Mutations in a minibinder against bacterial phosphoglycerate mutase

The target was a bacterial 2,3-diphosphoglycerate-dependent phosphoglycerate mutase.

Target sequence: MALYLVRHGQTDWNRAKRFQSTTDVPLNETGFAQAWQIREELDRRGVKFTLARSSPLVRAVETARIIVQGTDTPYQPEPGFMEISFGDYEGRLETELQDEYGSAYTKWRESQYTTAPPGGESILDGAARVKPYLIQLLQSAIDGDVLVVAHQAINMAMKVAISGRSDVESAAGFRQNNDEVDVWDMQERERIEMWKVHVG

Starting binder sequence: SAILDELLFEAYNFIGKMAVQRGHVSPEEAFEKVRDEVYRIAARYLEKMRREGREEPTEEELRRAKEEVRAVLRRLEEEYR

All structures and binding outcomes described here were predicted by computation, and none was measured.

1. With arginine in place of Ala2 and serine in place of Asn13, the binder was predicted to bind less strongly than the starting design, which remained the running best. In binder helix 1, Ala2 had made no lasting contact, whereas Asn13 had rested against target Trp36 and hydrogen-bonded with it. The variant could not be placed reliably on the target, so the cause was unclear.

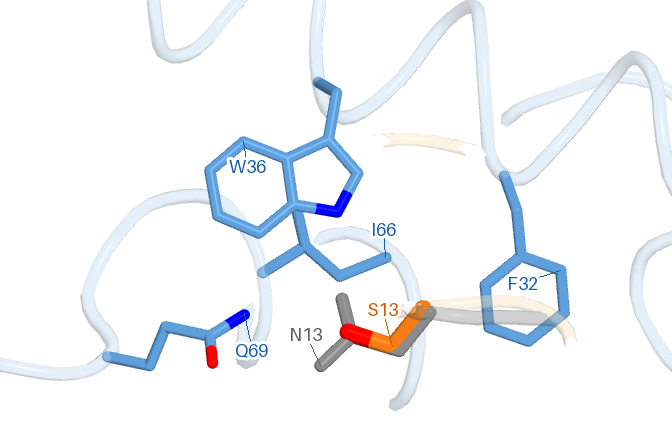
Serine in place of Asn13, overlaid on the earlier pose near target Phe32, Trp36, Ile66 and Gln69, with the old side chain gray, the new one orange and target residues blue. These views use one predicted model apiece and draw its polar contacts as dashes; the text counts only contacts that most of the models share.

2. With aspartate in place of Gly16 and valine in place of Phe31, binding was expected to decrease relative to the running best. Binder Gly16 had grazed target Phe32, Ala33 and Trp36, and binder Phe31 had lain against target Glu29. No dependable pose emerged. A carboxylate may have fitted poorly against that nonpolar patch, although losing the ring at position 31 could also have mattered.

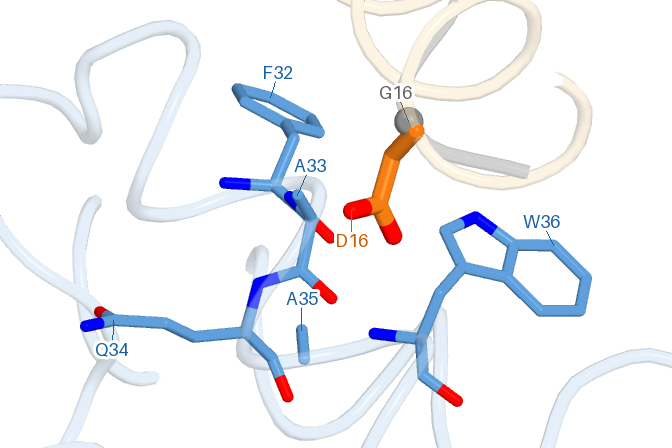
Aspartate in place of Gly16, overlaid on the earlier pose beside target Phe32, Ala33 and Trp36.

3. The variant with valine in place of Lys17 and tyrosine in place of Val20 underperformed the running best in predicted binding. Binder Lys17 had lain along target Trp36, and binder Val20 had nestled among target Ala33, Trp36, Gln37 and Glu40. The new arrangement was uncertain, but tyrosine may have been too bulky for its site, or valine too short to cover the tryptophan.

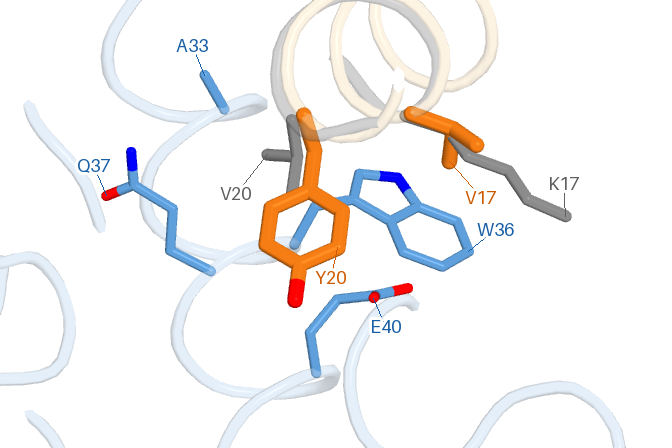
Tyrosine in place of Val20 and valine in place of Lys17, overlaid on the earlier pose with target Ala33, Trp36, Gln37 and Glu40.

4. Leucine in place of Val20, together with tyrosine in place of Glu28, appeared detrimental to modelled binding relative to the running best. Glu28, in binder helix 2, had formed a salt bridge with target Arg15 while sitting against the like-charged target Glu29. Tyrosine could not supply that charge pair, and leucine added bulk at position 20. Either might explain the decline, and no trustworthy pose was obtained.

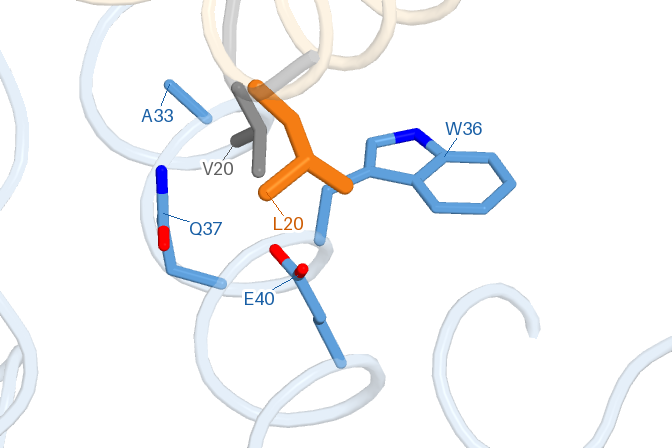
Leucine in place of Val20, with target Ala33, Trp36, Gln37 and Glu40.

5. Carrying lysine in place of Gly16 and lysine in place of Phe31, the binder was impaired in predicted binding relative to the running best. Its placement was unresolved. Both charges had now fared poorly at position 16, suggesting little room for a charged side chain so near target Phe32, Ala33 and Trp36. Both trials, however, had also removed binder Phe31.

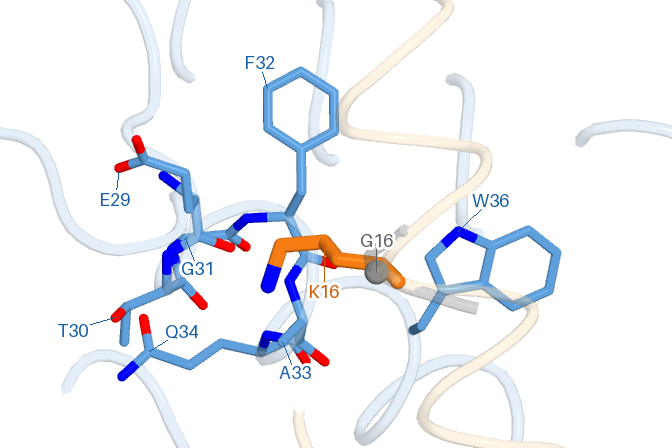
Lysine in place of Gly16, overlaid on the earlier pose near target Glu29, Phe32, Ala33 and Trp36.

6. The variant with alanine in place of Lys17 and asparagine in place of Glu28 seemed, by prediction, to bind less strongly than the running best. Its contacts could not be assigned with confidence. Alanine lacked the long chain that had met target Trp36, and neutral asparagine could not form the salt bridge to target Arg15, so both binder helices may have lost support.

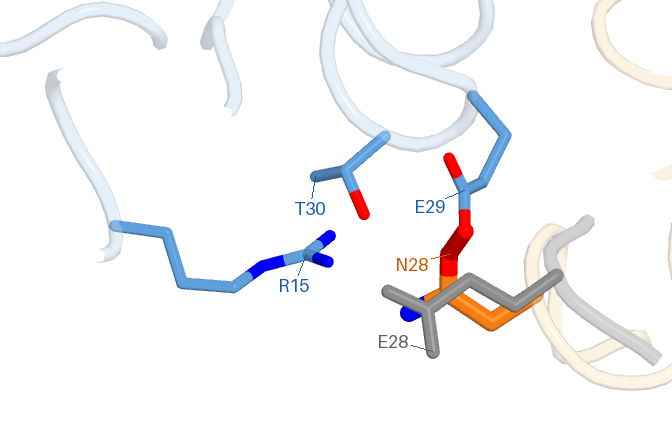
Asparagine in place of Glu28, with target Arg15, Glu29 and Thr30.

7. With leucine in place of Glu28 and leucine in place of Phe31, binding was expected to fall below that of the running best. Both original side chains had leaned on target Glu29, and the variant had no well-defined pose. Any relief of repulsion from that glutamate apparently did not compensate for losing the bridge to target Arg15, the aromatic ring, or both.

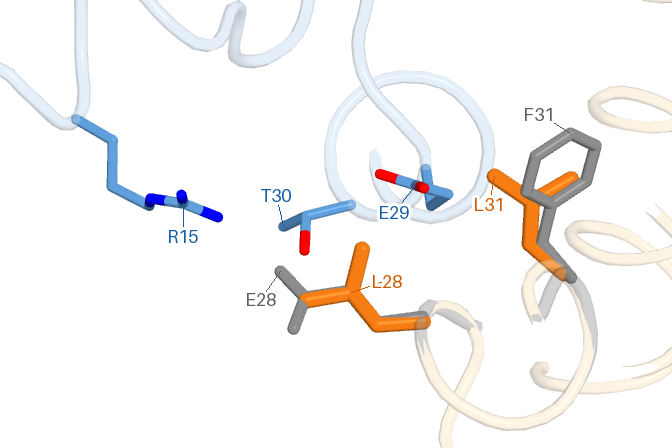
Leucine in place of both Glu28 and Phe31, overlaid on the earlier pose with target Arg15, Glu29 and Thr30.

8. The variant with lysine in place of Tyr12 and phenylalanine in place of Tyr39 far outperformed the running best in predicted binding, and both mutations were carried forward. Like the tyrosine, binder Lys12 lay against target Glu29 and Phe32, but its amino group added a salt bridge to Glu29. Binder Asn13 also gained contact with target Phe32, and binder Glu28 a hydrogen bond to target Thr30. Position 39 made no persistent contact before or after, so lysine was the likelier contributor, although it was not tested alone.

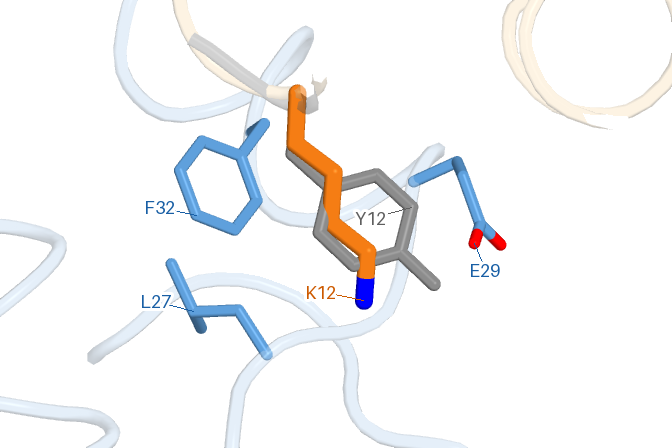
Lysine in place of Tyr12, with target Leu27, Glu29 and Phe32.

9. Aspartate in place of Phe9, together with valine in place of Asn13, appeared highly detrimental to predicted binding. In the new running best, binder Phe9 had covered target Phe32, Glu62, Arg65 and Ile66, and binder Asn13 had hydrogen-bonded with target Trp36 and Gln69. The variant gave no reliable pose. Plausible costs were the exchange of a well-packed ring for an acid near target Glu62 and the loss of a polar side chain at position 13.

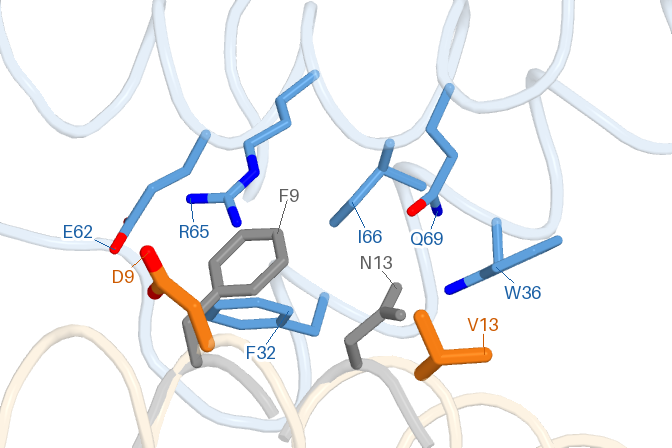
Valine in place of Asn13 and aspartate in place of Phe9, overlaid on the earlier pose with target Phe32, Trp36, Glu62, Arg65, Ile66 and Gln69.

10. Carrying asparagine in place of Lys12 and histidine in place of Pro27, the binder was impaired in computed binding relative to the running best. Binder Asn12 still touched target Phe32 but no longer engaged target Glu29, while binder His27 kept proline's contact with Glu29 and also reached Phe32. Binder Asn13 left target Phe32, and binder Glu28 lost its bonds to target Arg15 and Thr30. These losses probably outweighed the histidine's added contact.

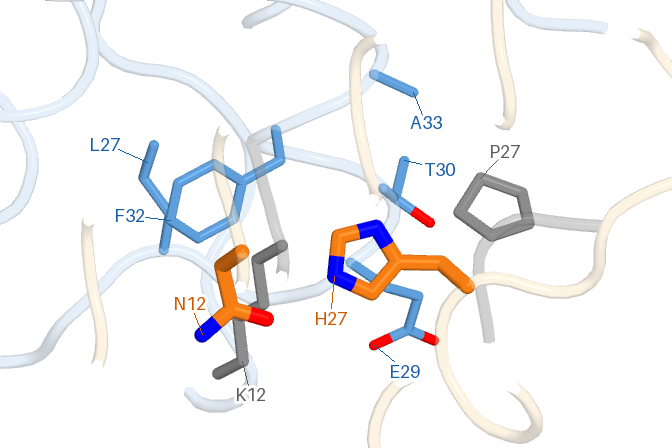
Histidine in place of Pro27 and asparagine in place of Lys12, near target Glu29, Thr30 and Phe32.

11. The variant with aspartate in place of Glu6 and valine in place of Pro27 was predicted to bind far less strongly than the running best. The shorter acid at position 6 lost the salt bridge to target Arg65, while binder Val27 extended its contact beyond target Glu29 to Thr30 and Ala33. Binder Lys12 traded its bridge to target Glu29 for a hydrogen bond to the backbone of target Leu27. Binder Asn13 lost its backbone hydrogen bond with target Trp36 and its bond to target Gln69, suggesting a shift across the interface.

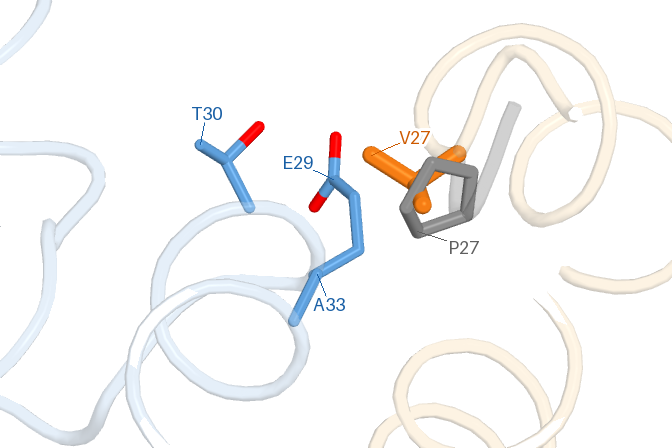
Valine in place of Pro27, with target Glu29, Thr30 and Ala33.

12. With threonine in place of Lys17 and asparagine in place of Gln21, binding was expected to decrease sharply relative to the running best. Binder Lys17 had rested on target Trp36, whereas binder Gln21 had only brushed target Glu40. No convincing pose was found. Like valine and alanine before it, threonine may have been too short at position 17, though none was tried alone.

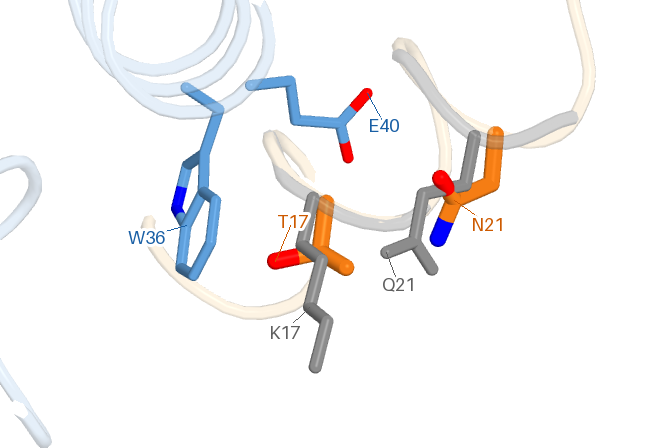
Threonine in place of Lys17 and asparagine in place of Gln21, with target Trp36 and Glu40.

13. The variant with valine in place of Pro27 and aspartate in place of Glu28 greatly underperformed the running best in modelled binding. Binder Val27 kept contact with target Glu29. Binder Asp28 still paired with target Arg15, but lost the hydrogen bond to target Thr30 and sat near the charge of Glu29 without packing against it. Binder Lys12 again lost its salt bridge, suggesting that changes in helix 2 could unsettle helix 1.

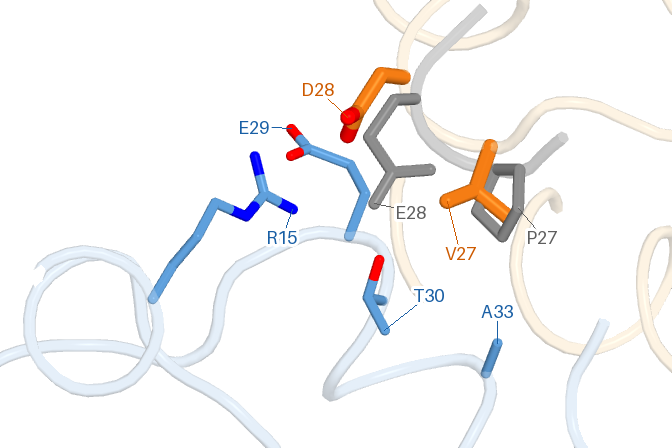
Aspartate in place of Glu28 and valine in place of Pro27, with target Arg15, Glu29, Thr30 and Ala33.

14. Glutamate in place of Lys12, together with leucine in place of Glu28, appeared strongly detrimental to predicted binding relative to the running best. The mutations removed the charges that had paired with target Glu29 and Arg15, respectively. Binder Glu12 may also have repelled target Glu29, but the modelled complex was too uncertain to show this.

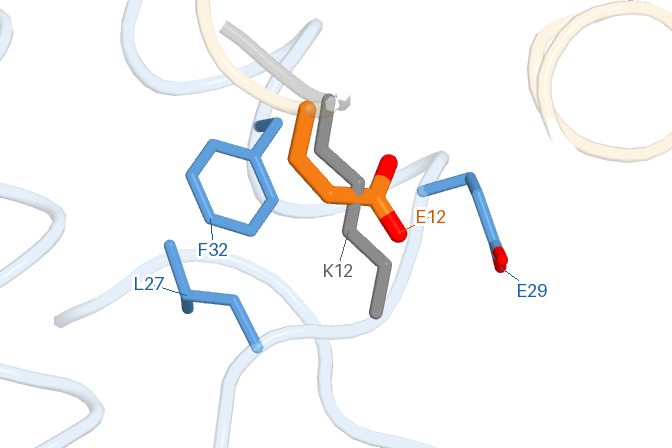
Glutamate in place of Lys12, with target Leu27, Glu29 and Phe32.

15. Carrying tyrosine in place of Phe9 and valine in place of Phe31, the binder was severely impaired in predicted binding relative to the running best. Binder Tyr9 stayed against target Phe32 and Glu62 but left Arg65 and Ile66, while binder Val31 still met target Glu29. The links from binder Glu6, Lys12 and Asn13 to target Arg65, Glu29 and Gln69, respectively, were broken. The added hydroxyl may have displaced helix 1, or the smaller valine may have loosened the fit.

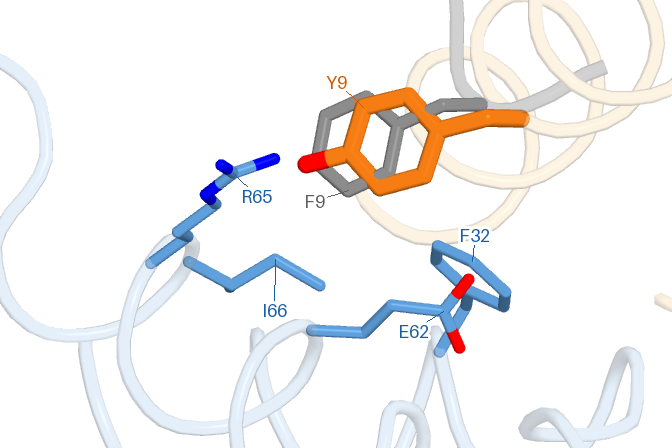
Tyrosine in place of Phe9, with target Phe32, Glu62, Arg65 and Ile66.

16. The variant with isoleucine in place of Lys12 and leucine in place of Asn13 seemed, as modelled, to bind much less strongly than the running best. It could not be positioned with confidence. Although both sites bordered target Phe32, nonpolar side chains probably could not make up for the salt bridge to target Glu29 and the hydrogen bonding around target Trp36.

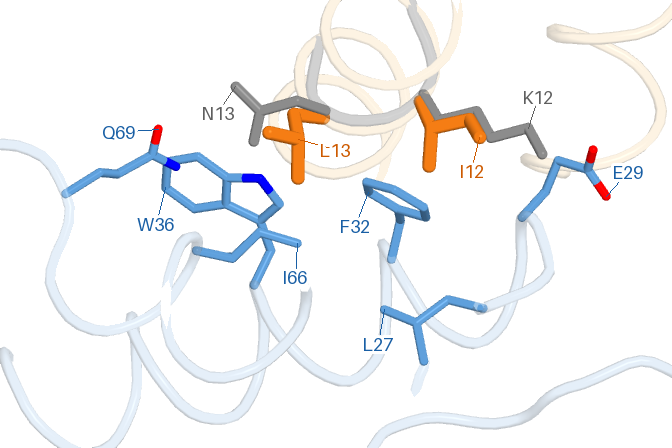
Leucine in place of Asn13 and isoleucine in place of Lys12, overlaid on the earlier pose near target Glu29, Phe32, Trp36 and Gln69.

17. With arginine in place of Ala2 and serine in place of Asn13, binding was expected to increase relative to the running best, and both mutations were kept. Binder Ser13 retained contact with target Phe32 and hydrogen bonding with target Trp36, but gave up packing on Trp36 and the bond to target Gln69. Binder Arg2 made no lasting contact, so the contacts did not explain the gain. The same pair had been unfavorable in trial 1, indicating that its effect depended on binder Lys12, Phe39 or both.

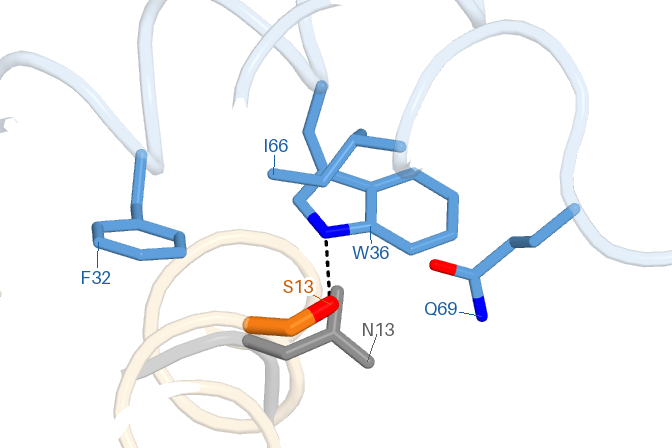
Serine in place of Asn13, with target Phe32, Trp36, Ile66 and Gln69.

The best design overall came from trial 17 and differed from the start by Arg2, Lys12, Ser13 and Phe39. Its interface was modelled with confidence, and its predicted binding was far better than that of the starting design.

Final binder sequence: SRILDELLFEAKSFIGKMAVQRGHVSPEEAFEKVRDEVFRIAARYLEKMRREGREEPTEEELRRAKEEVRAVLRRLEEEYR

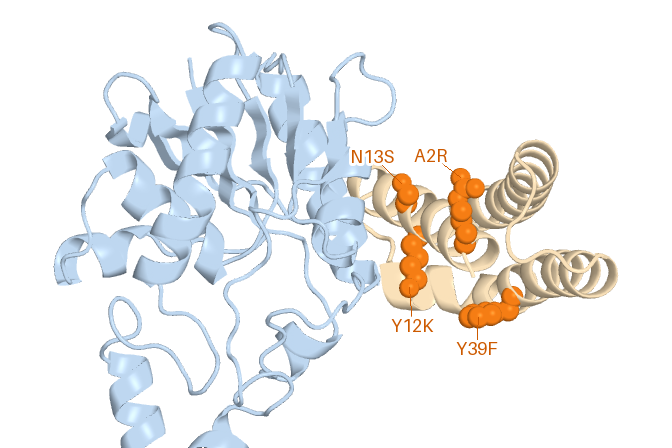
The final complex, with the target pale blue, the binder pale orange and side chains that differ from the start as orange spheres.

The predictions favored a binder that covered target Phe32 and Trp36 and flanked them with salt bridges: binder Glu6 to target Arg65, binder Lys12 to target Glu29, and binder Glu28 to target Arg15. On binder helix 1, they favored phenylalanine at 9, a small hydrogen-bonding residue at 13, glycine at 16, a long side chain at 17 and a compact nonpolar one at 20. On binder helix 2, they favored keeping Pro27 and Phe31 against target Glu29. They disfavored variants that shortened or neutralized the bridging residues, put charge at 9 or 16, made 13 nonpolar, shortened 17 or enlarged 20. Because mutations were always tried in pairs, each positional preference remained an inference.